# A nanobody against polyhydroxyalkanoic acid synthase

A phenylalanine in a short loop between helices marks the centre of this site on the polyhydroxyalkanoic acid synthase of Rhodothermales. Leucines and a proline lie beside it, and charged residues form a rim. Every structure and binding outcome described here comes from computation rather than measurement.

Target sequence: MPDIDLTRPHTLGRDGARRAADAVAARLKDEYRIRSEWSGDQLRVRGAGVKGELAVGEHDVRVTASLGLLARPFRNQLHREIERELDRALSHPA

Starting nanobody: AVQLQASGGGFVQPGGSLRLSCAASGFTVRSYVTGWFRQAPGKEREFVSYIESGGDNTYYADSVKGRFTISRDNSKNTVYLQMNSLRAEDTATYYCAKLDLRKVLRNPERGGYWGQGTQVTVSS

Folding the sequences together gives this model.
């Protein structure tokens, strides 16, 4: 079971949602030095204390992540931050 | 200023017990994640245990599960580590730390504010 598992609907289409996922990944890279790489419609993310993916669909985006032991106490804080960034990106696509 | 003072270390025989204390100032242990780490000579610092802010959820490294217990006394602003069934490989300097999400995700080895350590030596 992933430590973080959230889904957000959108009306952007797949291309718009891919741009939103890129925006979230750029934020995570800037804030936490998390690296990202596309594999199909999945943007895989990896950092020193986390790994996960943003799975882009036509009508939603699903974020899953597994946290390293030192990061787990921050699960709820990180969940809220990811929600905020994803909601922002899906509301204001690039 | 944030300060953490670890104490309670000493010499103990294998199978023995020790209780470490971490007295905090400059922050409240109720509101922040506080954890225990250790470092043996010539080795990298490793995680031992932490207790979540705001709740009683606790986490342990596999090597200490079932033997060590972390706890918190909010009235004394202190976190404890009860160490039972001690083994030679538990010999290390033990540190307590206030953990910070940004630091933990960027560099887990340096993921918090650190106090002075206390030496635990387990020997026959």
């Amino acid at each position: 079971m992933p430590d973080i598992d959230l889904t957000r609907p959108h009306t952007l289409g797949r291309d718009g949602a891919r741009r939103a996922a890129d925006a979230v990944a750029a934020r995570l890279k800037d804030e936490y030095r998390i690296r990202s790489e596309w594999s199909g419609d999945q943007l895989r993310v990896r950092g020193a204390g986390v790994k996960g993916e943003l799975a882009v669909g036509e009508h939603d985006v699903r974020v899953t992540a597994s946290l390293g032991l030192l990061a787990r106490p921050f699960r709820n804080q990180l969940h809220r931050e990811i929600e905020r960034e994803l909601d922002r990106a899906l509301s204001h696509p690039a | 200023a944030v300060q953490l003072q670890a104490s309670g270390g000493g010499f103990v025989q294998p199978g023995g017990s020790l209780r470490l204390s971490c007295a905090a100032s400059g922050f409240t242990v109720r509101s922040y994640v506080t954890g225990w780490f250790r470092q043996a000579p010539g080795k990298e610092r490793e995680f031992v245990s932490y207790i979540e802010s705001g709740g009683d959820n606790t986490y342990y490294a596999d090597s200490v599960k079932g033997r060590f217990t972390i706890s918190r006394d909010n009235s004394k602003n202190t976190v404890y580590l009860q160490m039972n069934s001690l083994r030679a490989e538990d010999t290390a300097t033990y540190y307590c730390a206030k953990l910070d999400l940004r630091k933990v995700l960027r560099n887990p080895e340096r993921g918090g504010y650190w106090g002075q350590g206390t030496q635990v030596t387990v020997s026959s």

Numbering is sequential along each chain, not by an antibody scheme. At the outset, the target's Phe74 meets binder Val33 from CDR1 and Leu99 and Leu101 from CDR3. The target's Leu70 lies against binder Phe37, Phe47, Tyr50 and Val104, while CDR3 arginines reach the rim from Asp30 to Arg33. Each round mutates the template, meaning the best design so far.

## The charged rim and the CDR2 flank

Round 1 changes aspartate 100 to serine and arginine 106 to serine in CDR3. Asp100 only grazes target Phe74, whereas Arg106 hydrogen-bonds to the backbone of Asp30 and Glu31 and rests against Tyr32 and Arg33. Predicted binding is essentially unchanged, and the template stays. Ser106 keeps only the Arg33 contact, so relief of repulsion between the arginines may offset the lost hydrogen bonds.

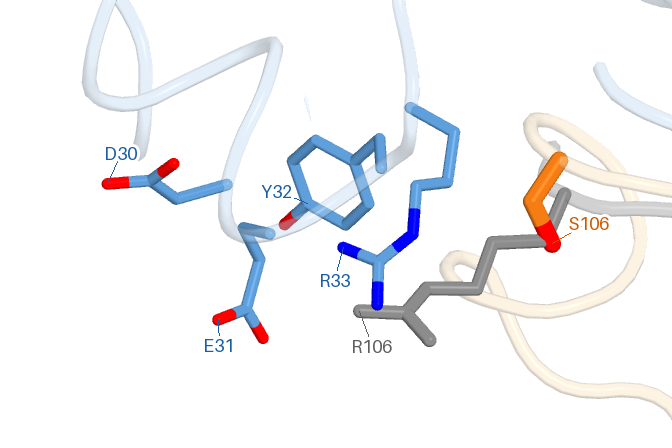
Arginine 106 to serine, with the old side chain in gray, the new in orange, and target Asp30 to Arg33 in blue. The close-ups each come from a single predicted structure, whose polar contacts are dashed; the text goes by what most predictions agree on, which may be fewer bonds.

Round 2 mutates tyrosine 50 to lysine in CDR2. The tyrosine covers target Leu69, Leu70 and Pro73 and hydrogen-bonds to the Leu69 backbone. The mutation reduces predicted binding and is dropped. The variant cannot be placed reliably, but a flexible, charged chain is probably a poor substitute for a ring on this nonpolar surface.

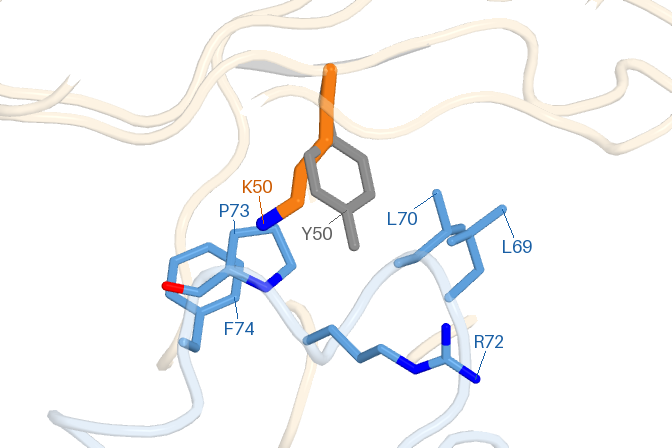
Tyrosine 50 to lysine, laid onto the template's pose beside target Leu69, Leu70 and Pro73.

## CDR3 around the target's Phe74

In round 3, leucine 99 to histidine accompanies aspartate 100 to leucine. Leu99 presses against target Phe74, which Asp100 merely brushes. Predicted binding is sharply reduced, and neither mutation is kept. No dependable model of the complex emerges. Burying polar histidine against Phe74 may be costly, although the change at 100 could also contribute.

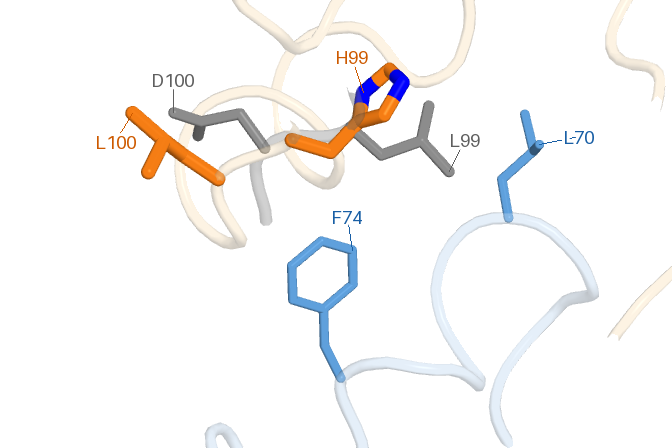
Leucine 99 to histidine and aspartate 100 to leucine, near target Leu70 and Phe74.

Round 4 changes valine 104 to isoleucine, at a position touching target Leu70 and Ala71. With predicted binding about the same, the template retains valine. Ile104 keeps Leu70 and trades Ala71 for Phe74, apparently an even exchange of nonpolar contact.

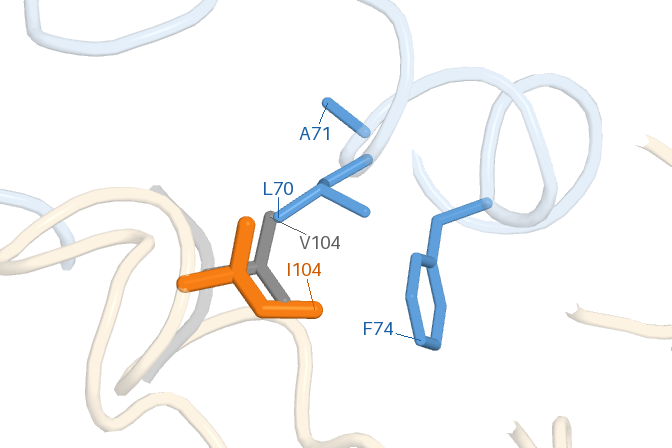
Valine 104 to isoleucine, with target Leu70, Ala71 and Phe74.

Round 5 combines glutamate 52 to glutamine in CDR2 with leucine 101 to phenylalanine. Glu52 lies against target Pro73, and Leu101 against Phe74 and Gln77. The pair leaves predicted binding unchanged and is not adopted. Gln52 adds a hydrogen bond to the Pro73 backbone, Phe101 extends to Leu78 and Glu81, and binder Pro108 reaches Leu70. Binder Leu105, however, leaves target Gly49 and Val50, which may cancel these gains.

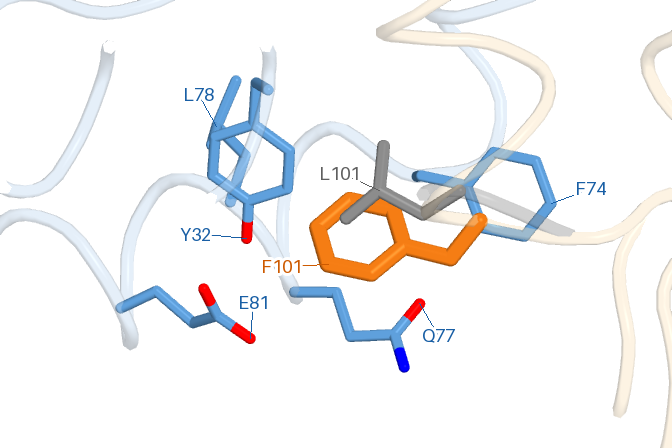
Leucine 101 to phenylalanine, among target Tyr32, Phe74, Gln77, Leu78 and Glu81.

Round 6 introduces leucine 99 to isoleucine and leucine 101 to isoleucine. Both leucines touch target Phe74, and Leu101 also meets Gln77. A large reduction in predicted binding follows, so the leucines stay. The variant's placement is too uncertain to assign contacts. Isoleucine is similarly hydrophobic but branches nearer the backbone, which suggests a problem of shape at one or both positions.

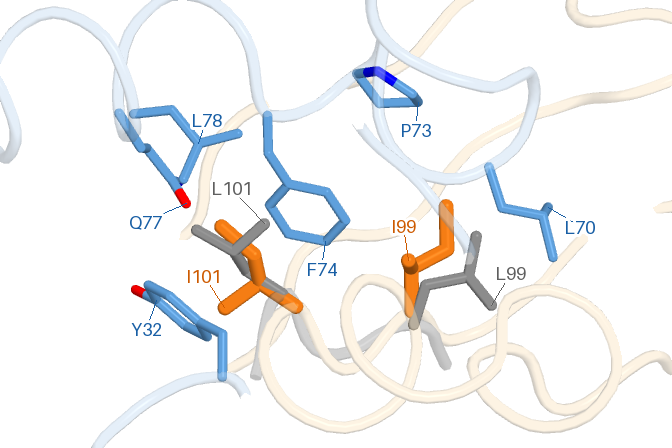
Leucine 99 to isoleucine and leucine 101 to isoleucine, around target Leu70, Phe74 and Gln77.

## The outer face of CDR3 and the rim

Round 7 changes lysine 103 to arginine and arginine 110 to asparagine. Neither original residue has a lasting contact with the target. Predicted binding is improved, and this variant becomes the template. The new residues also lack steady contacts, so the interface does not explain the gain. An effect on loop conformation or net charge is possible.

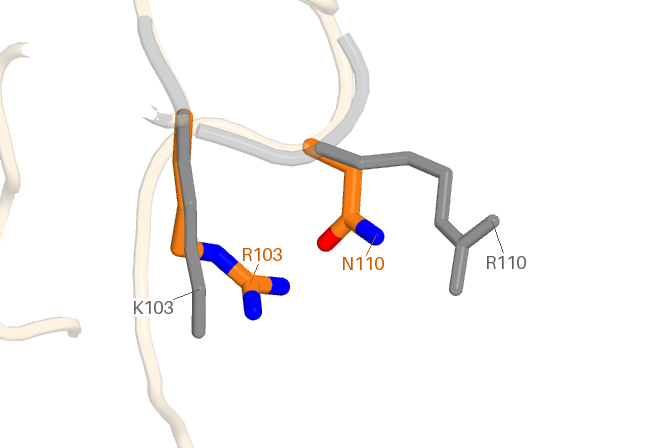
Lysine 103 to arginine and arginine 110 to asparagine, with no target residue near enough to draw.

Round 8 mutates arginine 106 to tyrosine, replacing the side chain that bonds to the backbone of target Asp30 and Glu31 and leans on Tyr32 and Arg33. Here predicted binding is greatly reduced, and arginine is retained. Tyr106 touches and hydrogen-bonds to Arg33 alone. Other CDR3 residues gain contacts, but binder Val33 leaves Pro73, and Tyr50 loses Leu70 and its bond to Leu69. Because serine is tolerated in round 1, the likelier cause is a rigid ring shifting the binder, rather than the loss of arginine's bonds.

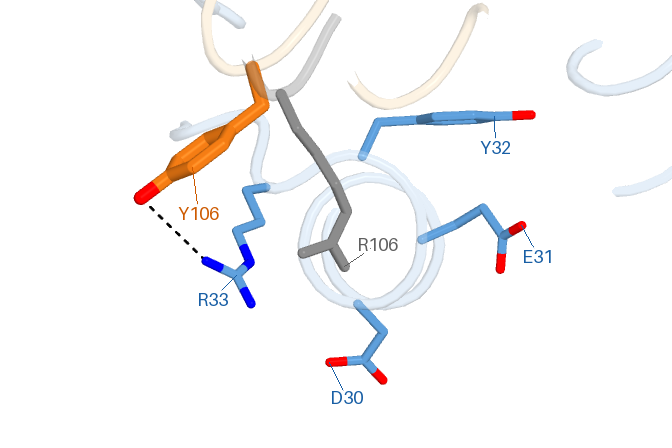
Arginine 106 to tyrosine, beside target Asp30, Glu31, Tyr32 and Arg33.

Round 9 changes arginine 102 to tyrosine. In the current template, this arginine rests on target Tyr32. The result is reduced predicted binding, and the template stands. Tyr102 still touches Tyr32, while binder Leu105 loses Gly49. A neutral ring cannot form the salt bridge to target Glu31 that Arg102 makes in the starting design, which may account for the loss.

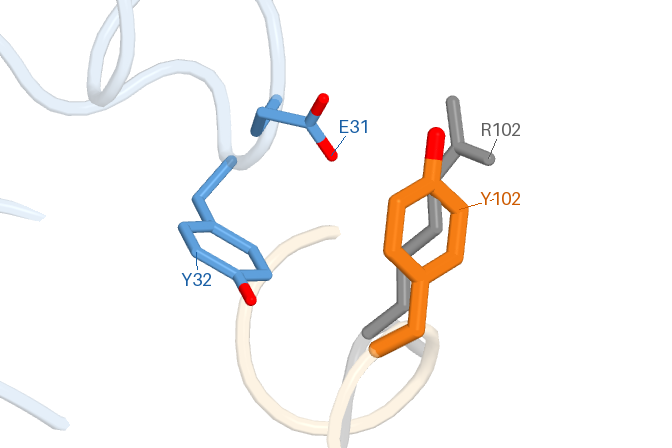
Arginine 102 to tyrosine, next to target Glu31 and Tyr32.

## CDR3 around the target's Leu70

Round 10 mutates glycine 111 to proline, at a position with no stable target contact. This improves predicted binding, and the proline is carried forward. Pro111 settles against target Leu70. Binder Arg102 exchanges its Tyr32 contact for the Glu31 salt bridge, and Leu105 loses Gly49. Proline plausibly helps both by adding nonpolar surface and by restricting a flexible backbone.

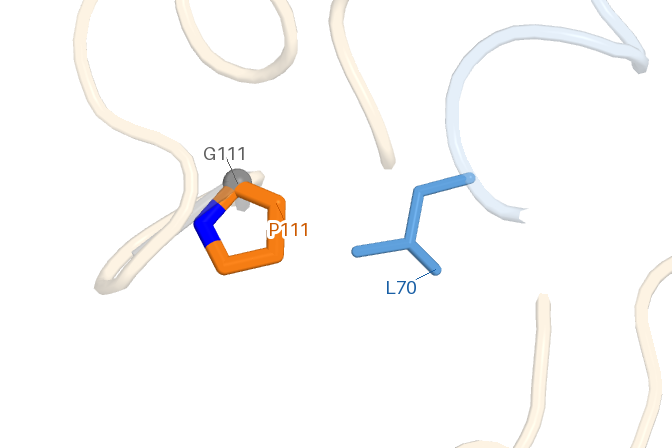
Glycine 111 to proline, with target Leu70.

Round 11 pairs leucine 99 to methionine with glutamate 109 to glycine. Leu99 touches target Phe74, while Glu109 has no regular partner on the target. Predicted binding is improved again, and both mutations enter the template. Met99 spans Leu70 and Phe74, perhaps because its unbranched chain can bend between them. Gly109 makes no steady contact, but removing a charge or freeing the backbone could matter too, so the credit cannot be divided.

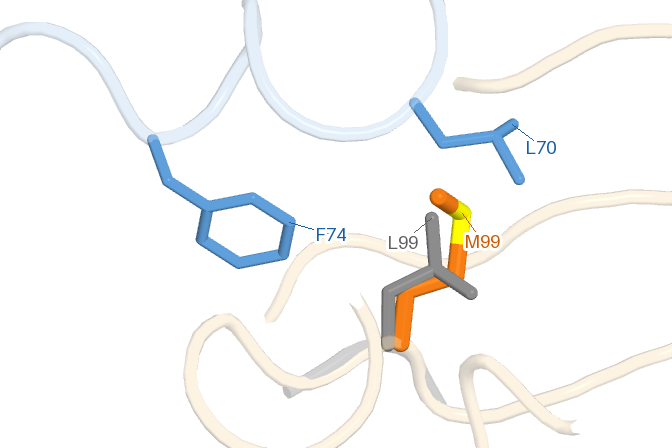
Leucine 99 to methionine, with target Leu70 and Phe74.

## The hydrophobic centre and its margins

Round 12 makes the mutations glutamate 52 to proline and leucine 101 to phenylalanine. Glu52 touches target Pro73, and Leu101 now meets Tyr32, Phe74, Gln77 and Leu78. Together they strongly reduce predicted binding and are discarded. Pro52 scarcely reaches Pro73, whereas Phe101 keeps the leucine's partners. Binder Val104 gains Phe74, and Leu105 loses Val50. Round 5 tolerates Phe101, which points to proline distorting CDR2, though the template has changed and neither mutation is tested alone.

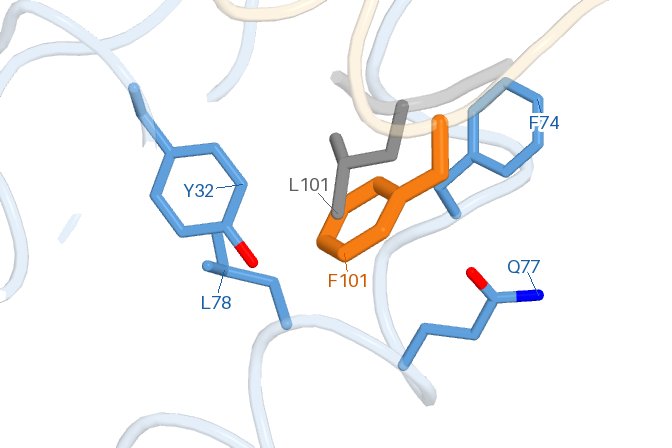
Leucine 101 to phenylalanine, among target Tyr32, Phe74, Gln77 and Leu78.

Round 13 changes serine 31 to asparagine in CDR1 and arginine 102 to lysine. The serine has no persistent target contact, and the arginine pairs with target Glu31. There is no appreciable change in predicted binding, so the template is kept. Asn31 likewise finds no steady partner, while Lys102 preserves the salt bridge and lies against Glu31 and Tyr32. Taken with round 9, this suggests that positive charge is what position 102 needs.

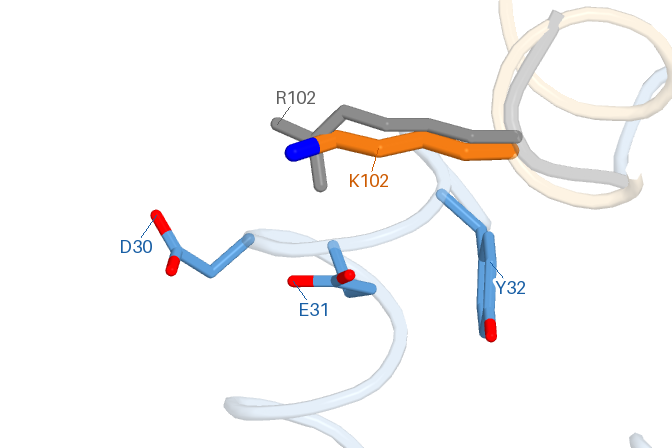
Arginine 102 to lysine, near target Asp30, Glu31 and Tyr32.

In round 14, aspartate 100 to tryptophan joins valine 104 to arginine. Asp100 skims target Phe74, and Val104 sits on Leu70 and Ala71. Predicted binding is severely reduced, and the variant is set aside. No trustworthy arrangement of the complex is found. A long, charged arginine probably fits badly on this nonpolar patch, although the bulky tryptophan could also disrupt the loop.

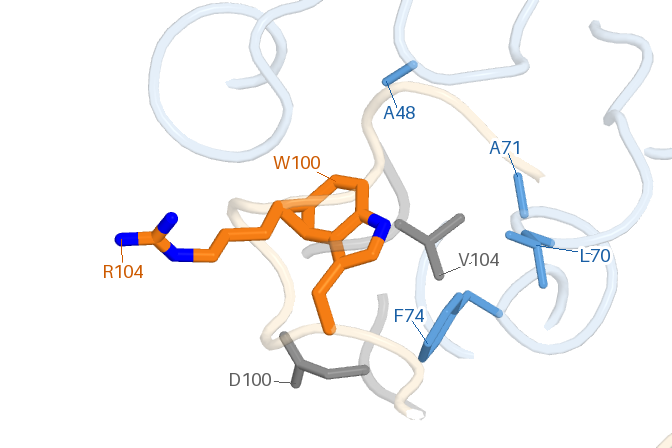
Aspartate 100 to tryptophan and valine 104 to arginine, near target Ala48, Leu70, Ala71 and Phe74.

Round 15 combines methionine 99 to isoleucine with leucine 101 to histidine. Met99 bridges target Leu70 and Phe74, and Leu101 contacts Tyr32, Phe74, Gln77 and Leu78. Neither mutation is kept, as predicted binding is much reduced. Ile99 loses Leu70, and His101 gives up Leu78 while hydrogen-bonding to Gln77. Binder Tyr50 and Leu105 gain nonpolar contacts, but these apparently fail to compensate for branching at 99, polarity at 101, or both.

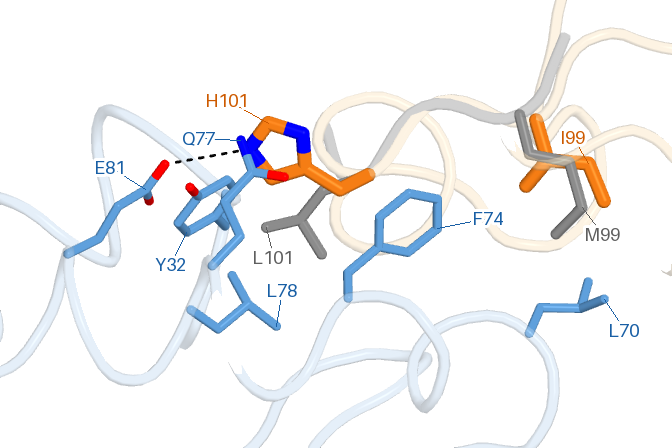
Methionine 99 to isoleucine and leucine 101 to histidine, with target Leu70, Phe74, Gln77 and Leu78.

Round 16 mutates arginine 30 to serine, at a CDR1 position without sustained target contact. Predicted binding stays level, and the template keeps its arginine. Ser30 does not engage the target either, consistent with a position outside the interface.

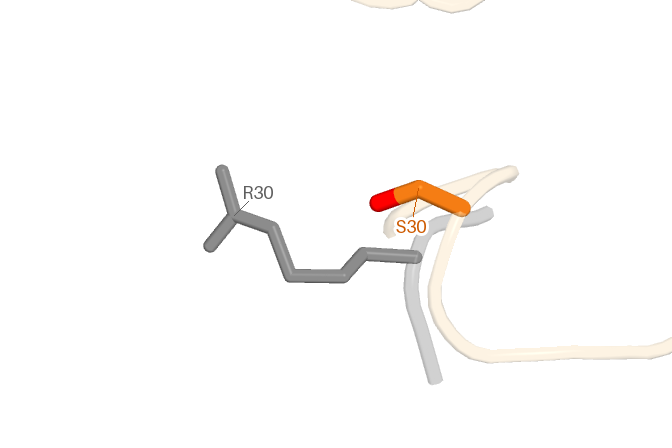
Arginine 30 to serine, with no target residue close enough to show.

Round 17 changes valine 33 to tryptophan and valine 104 to serine. Binder Val33 touches target Pro73 and Phe74, and Val104 touches Leu70 and Ala71. The variant shows greatly reduced predicted binding and is rejected. Trp33 retains only Phe74, while Ser104 keeps its neighbours and hydrogen-bonds to the Leu70 backbone. Binder Met99 and Leu105 gain contacts, but Phe47 leaves Leu70 and Glu52 leaves Pro73. The tryptophan may wedge this flank apart, and burying serine may carry its own cost.

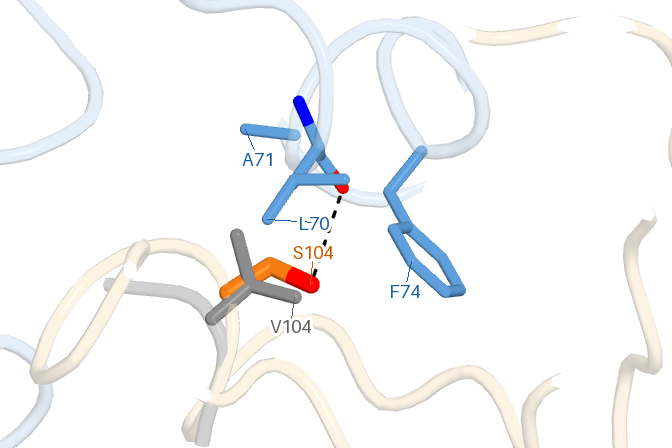
Valine 104 to serine, beside target Leu70, Ala71 and Phe74.

## The interface as a whole

The best design is the template from round 11, whose predicted binding is greatly improved over the start, with a confidently modelled interface. It carries leucine 99 to methionine, lysine 103 to arginine, glutamate 109 to glycine, arginine 110 to asparagine and glycine 111 to proline, all in CDR3.

Final sequence: AVQLQASGGGFVQPGGSLRLSCAASGFTVRSYVTGWFRQAPGKEREFVSYIESGGDNTYYADSVKGRFTISRDNSKNTVYLQMNSLRAEDTATYYCAKMDLRRVLRNPGNPGYWGQGTQVTVSS

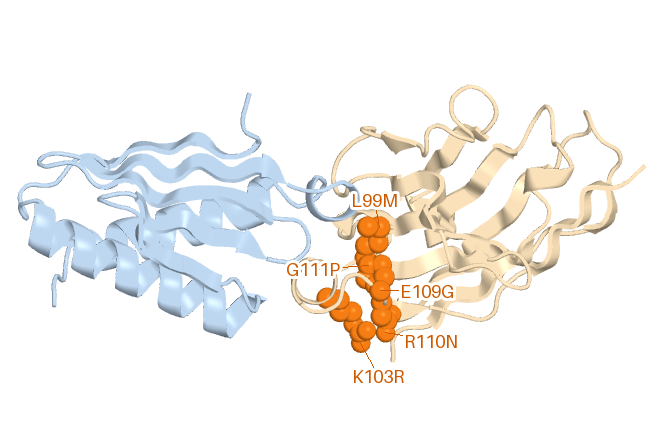
The final complex, with the target in pale blue, the binder in pale orange, and side chains that differ from the start as orange spheres.

The predictions favor a closely fitted nonpolar cover over the target's Leu70, Pro73 and Phe74. On the binder, this means aromatics at 37, 47 and 50, compact valine at 33, methionine at 99, leucine at 101, valine or isoleucine at 104, and proline at 111. At the rim, they favor arginine or lysine at 102, facing target Glu31, while 106 accepts arginine or, in one paired mutation, serine. Binder Arg103, Gly109 and Asn110 belong to favorable pairs despite lacking steady contacts.

The predictions argue against lysine at 50 and tyrosine at 102 or 106. Less certainly, because the evidence comes from paired mutations, they disfavor isoleucine or histidine at 99 and 101, proline at 52, bulky residues at 33 and 100, and charged or polar residues at 104. Variants that gain a hydrogen bond while disturbing the nonpolar fit show no improvement in predicted binding, so that fit is the first thing to preserve.